# Reading an antibody interface with ribosomal protein uL29

The target is uL29, a protein of the bacterial large ribosomal subunit: MAKSTTHELSDSELLDGLSRHKQELLDLRFKHATGSLENTSKIASHKREVARILTELRVREIAAAEAASKETTS

The starting binder is an antibody Fv: VH: QVQLVQSGAEVKKPGASVKVSCKAFGYTFTSSFMHWVRQAPGQGLEWVGWINPNNGVTNYAQKFQGRVTMTRDTSISTAYMELSRLRSDDTAVYYCARENDDYLTIDIWGQGTMVTVSS VL: DIQMTQSPSSVSASVGDRVTIACRASESIYDDLNWYQQRPGKAPQLLIYAASFLHSGVPSRFSGSGSGTDFTLTINSLQPEDFATYYCQQDDGASSTFGGGTKLEIK

Backbone model:
């Protein structure tokens, strides 16, 4: 897919992406701490992508809880 | 619940050392970096450094290089910060603070440990 | 080291007001900027990470914006519990720097 946004991904795809970004962040900050990273732009971009994924997962959790609450109020 | 509990207040003389402890509860201690941040009375926050509890690797702010040592004991989920050759301007509240392991940002702080350095 | 400059150093406001606090980095930090709230006698608490993302449980009246060197925290419709000191923080994965703080006082 040439372009994919966070809300178009399944929960499974979001969790896989989260795992990949977290691993990249660990690798990049090791390079940074040892002086082998030229600049921190990739660290910042991976943090932003993690934030987008977490925000989308929270939106889905809220929606599911609200749907469940409506079913239990009758 | 996730909680960081620090050792009690310390009073030291110039030239001494202090070791502050921080015990972690409610999460996997080795999965999250631990930061130390201090705050002098009436002043702002100053980052001291971090430790990776999984492997013991540290990184310190330049100002503290050579005077600070951060360690941990994974068997009791406890981090330590030792500051040596104390001066009066080291008087501060010292916080430990956990880094969230998803977005790598400090999200949980200890209650703080007051360290007073006076002659 | 990267220097973080906050302005103003203090601000007086009333419940219901909109307040804007600025933070400037001495060089580009992309969007690696966090905001913390510290109430008197308490440890700081995370409000915003990655410049604009709200930490879990933070009310939507808080928002963050900016990238590069200039960043803003906005509080819409101030509540009594919002009177505190606010800190920005740069965190590049290896080291960190805090701004000097902005004290928000009740008018």
């Amino acid at each position: 897919m040439a372009k994919s946004t966070t809300h178009e991904l399944s929960d499974s795809e979001l969790l896989d992406g989260l795992s990949r970004h977290k691993q990249e962040l660990l690798d990049l900050r090791f390079k940074h701490a040892t002086g082998s990273l030229e600049n921190t732009s990739k660290i910042a971009s991976h943090k932003r992508e993690v934030a987008r994924i977490l925000t989308e997962l929270r939106v889905r959790e809220i929606a599911a809880a609200e749907a469940a609450s409506k079913e239990t109020t009758s | 619940q996730v909680q960081l509990v620090q050792s009690g207040a310390e009073v030291k003389k110039p030239g001494a050392s202090v070791k502050v402890s921080c015990k972690a509860f409610g999460y996997t201690f080795t999965s999250s970096f631990m930061h130390w941040v201090r705050q002098a009375p009436g002043q702002g926050l100053e980052w001291v450094g971090w430790i990776n509890p999984n492997n013991g690797v540290t990184n310190y702010a330049q100002k503290f290089q050579g005077r600070v040592t951060m360690t941990r004991d994974t068997s009791i989920s406890t981090a330590y910060m030792e500051l040596s050759r104390l001066r009066s301007d080291d008087t501060a509240v010292y916080y430990c603070a956990r880094e969230n392991d998803d977005y790598l940002t400090i999200d949980i702080w200890g209650q703080g440990t007051m360290v007073t350095v006076s002659s | 080291d990267i220097q973080m400059t906050q302005s103003p150093s203090s601000v007086s406001a009333s419940v219901g007001d909109r307040v804007t606090i600025a933070c400037r980095a001495s060089e580009s930090i992309y969007d690696d900027l966090n905001w913390y709230q510290q109430r008197p006698g308490k440890a700081p608490q995370l409000l915003i990470y990655a410049a604009s993302f709200l930490h879990s449980g933070v009310p939507s009246r808080f928002s963050g914006s900016g990238s590069g060197t200039d960043f803003t925290l906005t509080i819409n419709s101030l509540q009594p519990e919002d009177f505190a000191t606010y800190y920005c923080q740069q965190d590049d994965g290896a080291s960190s720097t805090f701004g000097g703080g902005t004290k928000l006082e009740i008018k």

The site lies on the target's helices and mixes positive charges (K22, R29, K47, R48, R52) with nonpolar surface (L25, A33, A44, A51, L54). Binder residues are marked HC for the heavy chain or LC for the light chain, and unmarked residues belong to the target. Numbering runs sequentially along each chain.

Nothing here is measured in a lab: every structure and effect comes from a computer prediction. Each mutant is built on the running best, initially the starting binder, and compared with it.

## The light chain loops and CDR-H3

LC D31, in CDR-L1, forms a salt bridge with R48. What does LC D31F do to the strength of the complex?

Prediction: Nothing notable, so the change is not kept. The phenylalanine still rests against R48, suggesting that this charge pair is dispensable or that ring contact makes up for it.

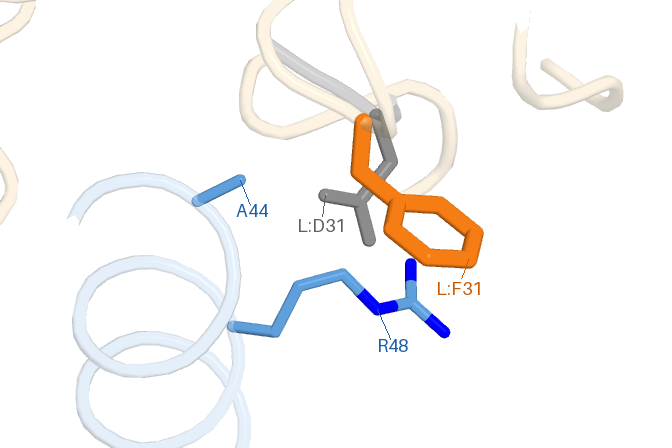
LC D31F beside A44 and R48, with the old side chain gray, the new one orange and target residues blue. Dashes in these pictures mark polar contacts in a single prediction; the discussion ignores those that don't recur across predictions.

LC F53, in CDR-L2, lies against A51 and R52, while LC D92, in CDR-L3, hydrogen-bonds to H32 and touches T40. Do LC F53Y and LC D92Y together improve complementarity with the target?

Prediction: No, modelled binding worsens greatly, and both are dropped. The binder cannot be placed reliably, so contacts offer no explanation, and neither change can be singled out.

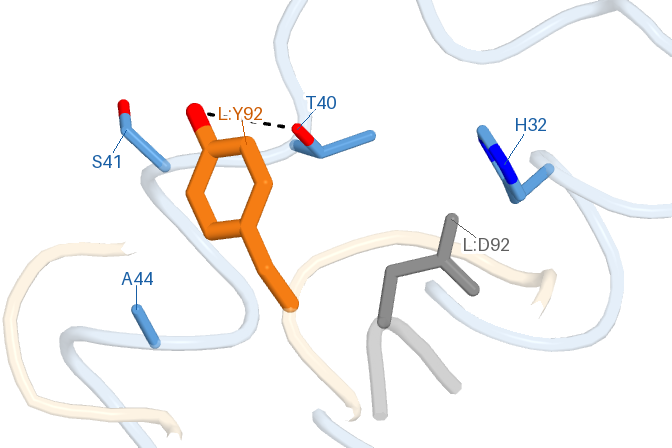
LC D92Y with H32, T40, S41 and A44.

HC Y103, in CDR-H3, leans on L54. How does predicted affinity respond to HC Y103L?

Prediction: It holds steady, and the tyrosine stays. Leucine reaches L54 too, so either hydrophobic side chain seems to serve.

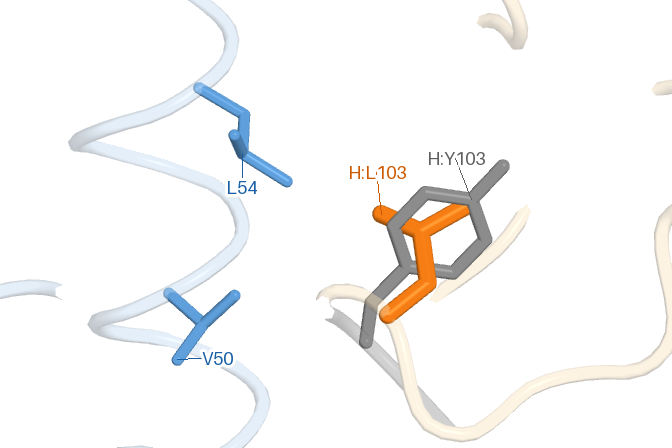
HC Y103L with V50 and L54.

In the same loop, HC E99 makes a salt bridge with R29. What does HC E99Y do to the strength of the complex?

Prediction: It weakens the modelled complex severely and is discarded. No dependable binding geometry emerges, plausibly because the arginine has lost its negative partner.

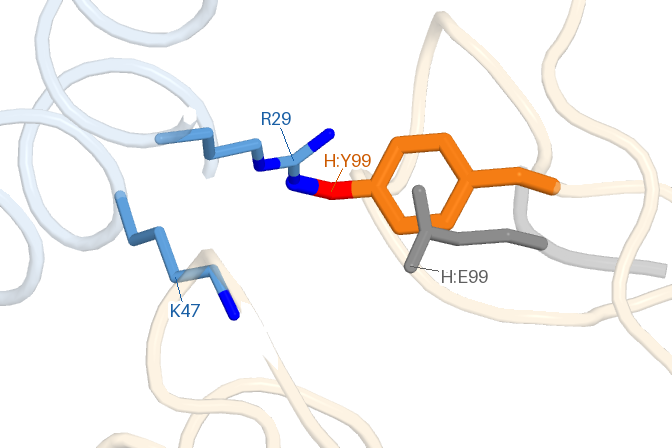
HC E99Y with R29 and K47.

## Around CDR-L2 and CDR-H2

LC S56, in CDR-L2, only grazes R58. Does LC S56G improve the fit?

Prediction: No, expected binding is essentially unchanged, and the serine stays. Glycine makes no lasting target contact, so the brush with R58 probably contributes little.

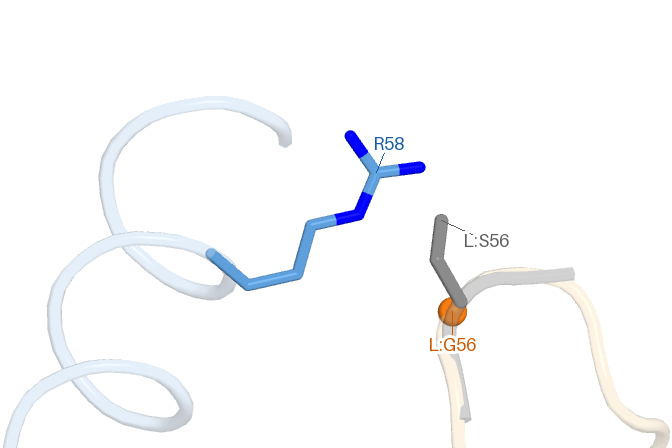
LC S56G with R58.

Nearby, LC S52 has no consistent contact with the target. What happens to predicted affinity with LC S52G?

Prediction: It stays about level, leaving the starting binder as the running best. Glycine does not engage the target either, as fits a position outside the working interface.

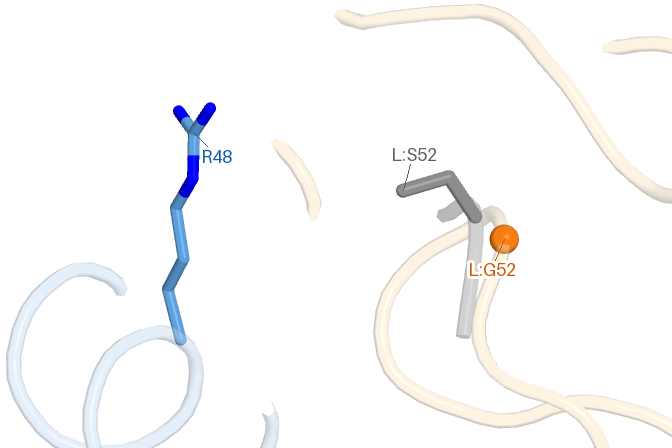
LC S52G with R48.

HC N52, in CDR-H2, also lacks a regular partner on the target. What does HC N52Y do to the strength of the complex?

Prediction: It strengthens the modelled complex, and this mutant becomes the running best. The tyrosine lies against L26 and F30. Around it, HC F33 gains L26, HC V57 gains F30 and HC D102 reaches L54, while LC D92 leaves T40. The likely benefit is that a large ring covers a hydrophobic patch that the short, polar asparagine leaves open.

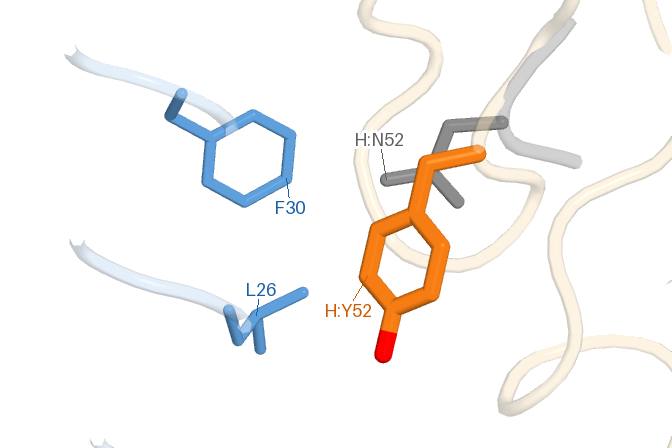
HC N52Y with L26 and F30.

HC V57, in CDR-H2, now touches F30, and LC F53 sits against A51 and R52. Do HC V57Y and LC F53I together improve complementarity?

Prediction: Yes, computed binding improves, and both join the running best. HC Y57 keeps the F30 contact, whereas LC I53 has no stable partner in this model. HC L104 comes against K47, and LC D91 loses its backbone hydrogen bond to that lysine. A broader ring against F30 could explain the gain, but this pair alone cannot apportion the credit.

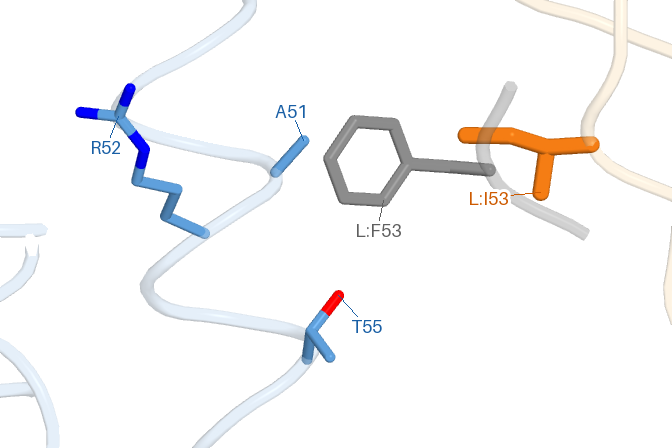
LC F53I with A51, R52 and T55.

## The surfaces around target R29 and K47

HC E99 pairs its negative charge with R29. How does predicted affinity respond to HC E99Q?

Prediction: It falls steeply, so the glutamate stays. Glutamine only skims R29, and LC D92 loses packing against H32, although LC D32 and LC D91 add contacts with K47. Glutamine is nearly the same shape as glutamate but neutral. Together with the tyrosine result, that points to charge as the requirement here.

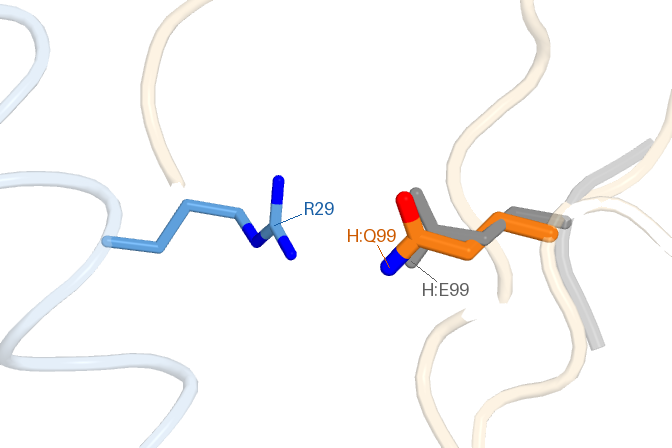
HC E99Q with R29.

HC F33, in CDR-H1, covers L26, R29 and F30, while LC Y30, in CDR-L1, meets S41 and A44. What do HC F33Y and LC Y30L do to the strength of the complex?

Prediction: They weaken the modelled complex, and neither is kept. HC Y33 retains L26 and R29 but not F30, and LC L30 merely brushes R48. The binder shifts: HC W50 trades F30 and A33 for R29, HC N59 leaves A33, and HC L104 gains V50 and a backbone hydrogen bond to K47. Thinner coverage of F30 and A33 may be the cost, though either change could be responsible.

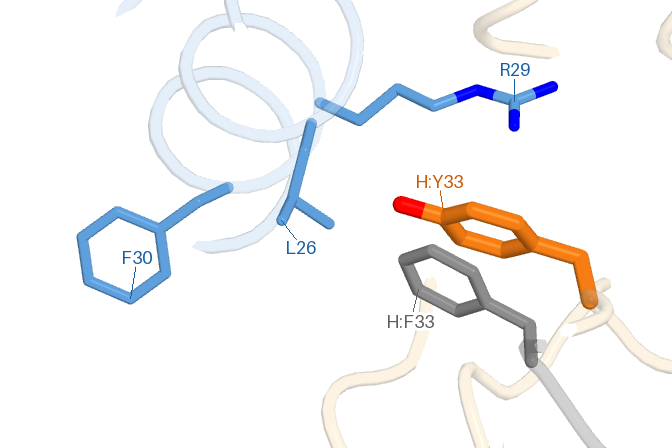
HC F33Y with L26, R29 and F30.

LC D32, in CDR-L1, forms a salt bridge with K47. Does LC D32L improve complementarity?

Prediction: Yes, modelled binding improves, giving a new running best. Leucine rests against K47 and the binder settles into a different position. HC Y57 adds A33 and T34, and HC W50 adds R29, while HC F33 and HC W50 leave F30 and HC N59 leaves A33. Lysine has a long hydrocarbon stem beneath its charge, which may suit leucine, though the gain could also come from the repositioning.

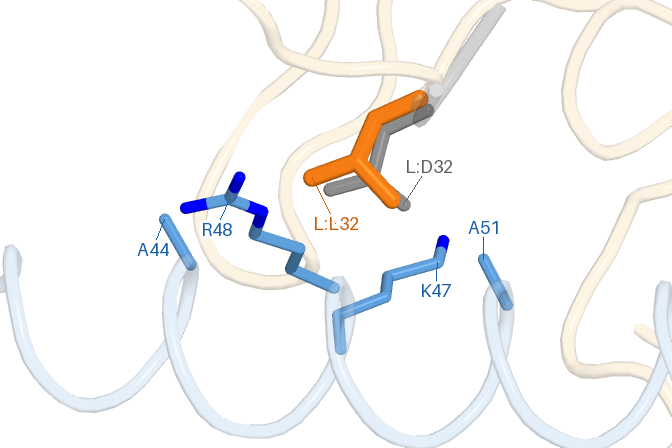
LC D32L with A44, K47, R48 and A51, the old binder laid onto the new pose.

## Beside target L26 and R48

HC Y52 lies against L26 and F30. What happens to predicted affinity with the reversal HC Y52N?

Prediction: It holds steady, and the running best keeps its tyrosine. Asparagine makes only a glancing contact with L26. The ring that helped earlier seems less necessary in this setting, perhaps because HC Y57 now also covers F30. A residue's value can depend on its neighbours.

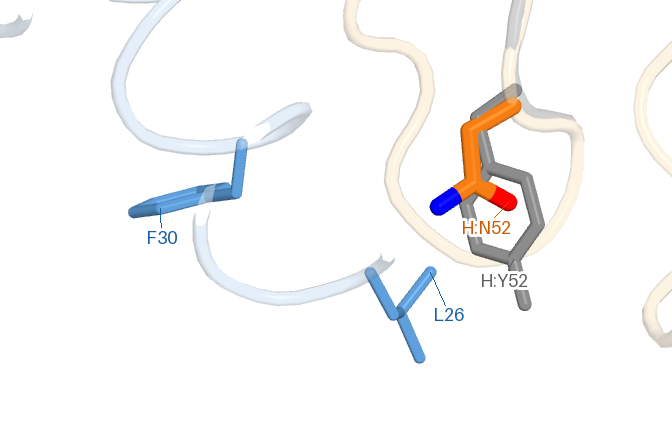
HC Y52N with L26 and F30.

LC D31 now sits just within reach of R48, A51 and R52. What does LC D31W do to the strength of the complex?

Prediction: Nothing notable, and it is not carried forward. Tryptophan presses against all three and LC L32 picks up R48, but LC A50 loses A51. As with phenylalanine here, a larger surface brings no clear predicted benefit, suggesting a tolerant position.

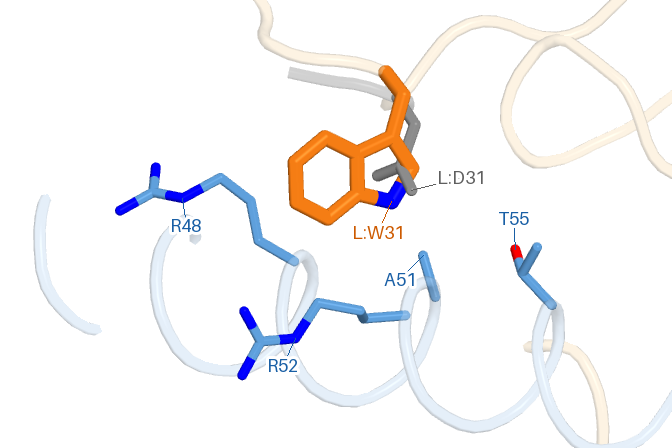
LC D31W with R48, A51, R52 and T55.

## The CDR3 loops and the target's F30 patch

HC L104, in CDR-H3, touches V50 and makes a backbone hydrogen bond to K47. Does HC L104F improve the fit?

Prediction: No, expected binding worsens, and leucine stays. Phenylalanine keeps both interactions and adds K22 and L25. Some contacts appear elsewhere too, but HC W50 leaves R29, and the hydrogen bonds from HC N59 to H32 and HC D102 to K22 disappear. The bulkier ring may gain its own contacts by unsettling others.

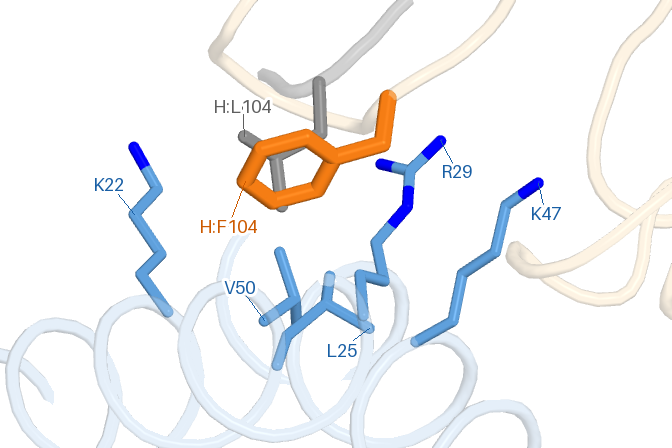
HC L104F with K22, L25, R29, K47 and V50.

LC G93, in CDR-L3, makes a backbone hydrogen bond to R29. How does predicted affinity respond to LC G93H?

Prediction: It drops sharply, so glycine is retained. Histidine touches L25, R29, I43 and K47 and hydrogen-bonds to R29 and K47. Meanwhile HC Y57 loses A33, HC N59 loses its bond to H32, and LC A50 loses A51. The new local contacts do not explain the drop. Possibly a side chain here keeps the rest of the binder from seating well, or the loop needs glycine's flexibility.

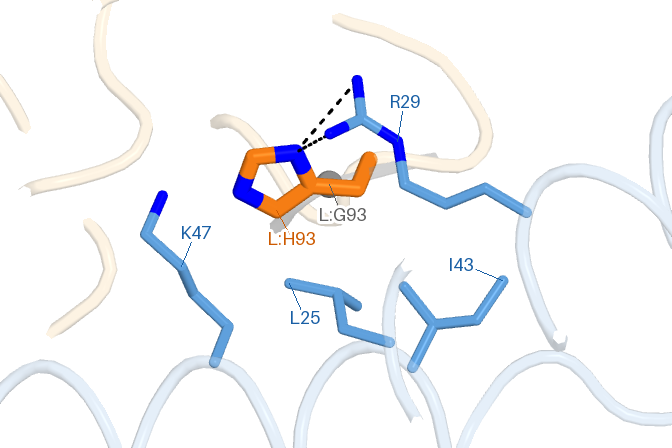
LC G93H with L25, R29, I43 and K47.

HC Y57 spans F30, A33 and T34. What does HC Y57K do to the strength of the complex?

Prediction: It weakens the modelled complex greatly and is set aside. Lysine reaches only F30. Despite some gains elsewhere, HC N59 loses its bond to H32, LC A50 loses A51 and LC I53 loses L54. A flexible, charged chain probably covers this largely nonpolar patch poorly, and its positive charge may be unwelcome at such a basic site.

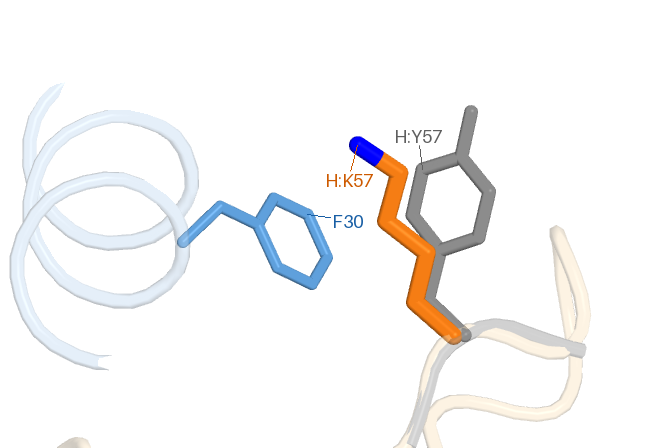
HC Y57K with F30, the old binder laid onto the new pose.

With HC Y57 still across F30, A33 and T34, does the reversal HC Y57V improve complementarity?

Prediction: No, computed binding worsens, and tyrosine stays. Valine holds only F30. HC F33 and HC N55 also move onto F30, but the bond from HC N59 to H32 is lost and LC D92 leaves A44. Being hydrophobic seems insufficient without the ring's reach. This single change supports a role for HC V57Y in the earlier pair, while leaving the contribution of LC F53I unknown.

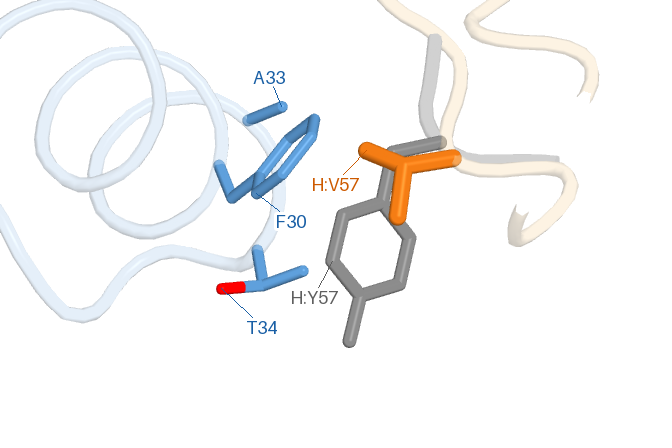
HC Y57V with F30, A33 and T34.

HC L104 meets V50 and has a backbone hydrogen bond to K47, while LC G93 has one to R29. What happens to predicted affinity with HC L104F and LC G93D together?

Prediction: It falls a long way, and neither is kept. Phenylalanine touches K22, L25 and V50, and aspartate forms a salt bridge with R29, but both backbone bonds vanish. HC W50 also loses R29, HC Y57 loses A33 and HC N59 loses its bond to H32. Because HC L104F alone costs less, the aspartate probably adds to the harm despite its matching charge, consistent with a preference for glycine.

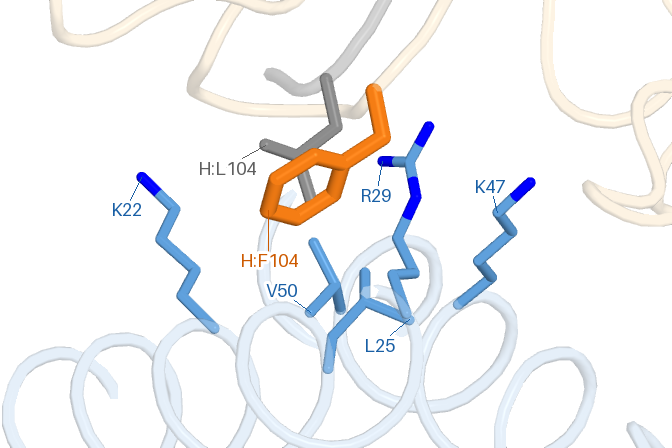
HC L104F in the double mutant, with K22, L25, R29, K47 and V50.

## What uL29 wants from a binder

The best design overall carries HC N52Y, HC V57Y, LC D32L and LC F53I. It is predicted to bind far better than the start, and its interface is modelled with confidence.

Its sequence is: VH: QVQLVQSGAEVKKPGASVKVSCKAFGYTFTSSFMHWVRQAPGQGLEWVGWIYPNNGYTNYAQKFQGRVTMTRDTSISTAYMELSRLRSDDTAVYYCARENDDYLTIDIWGQGTMVTVSS VL: DIQMTQSPSSVSASVGDRVTIACRASESIYDLLNWYQQRPGKAPQLLIYAASILHSGVPSRFSGSGSGTDFTLTINSLQPEDFATYYCQQDDGASSTFGGGTKLEIK

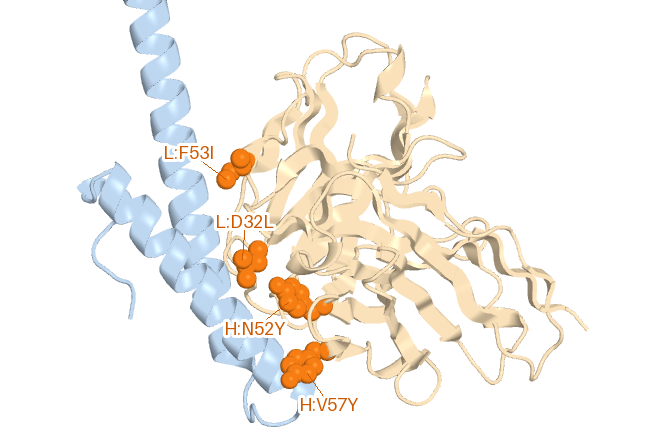
The whole final complex, with the target pale blue, the binder pale orange and side chains that differ from the start as orange spheres.

The predictions favor a binder organized around R29. That means a negative charge at HC 99 to pair with the arginine, and glycine at LC 93 for a backbone hydrogen bond. HC F33 and HC W50 flank the same residue, though neither is varied alone.

On the neighbouring patch of F30, A33 and T34, they favor a broad aromatic side chain at HC 57, where tyrosine outranks valine and lysine. Tyrosine at HC 52 covers L26 and F30, but matters little once the other changes are present. Near K47, leucine is preferred to aspartate at LC 32 and to phenylalanine at HC 104, while LC D91 supplies a salt bridge. LC I53 ends up against L54, T55 and R58, with its own value unresolved. LC 31, LC 52, LC 56 and HC 103 tolerate the changes tried.

The predictions argue against neutralizing HC 99, adding a side chain at LC 93, enlarging HC 104 or giving up the ring at HC 57. An extra contact or salt bridge is no guarantee of better modelled binding, so each change is best judged by what happens across the whole interface.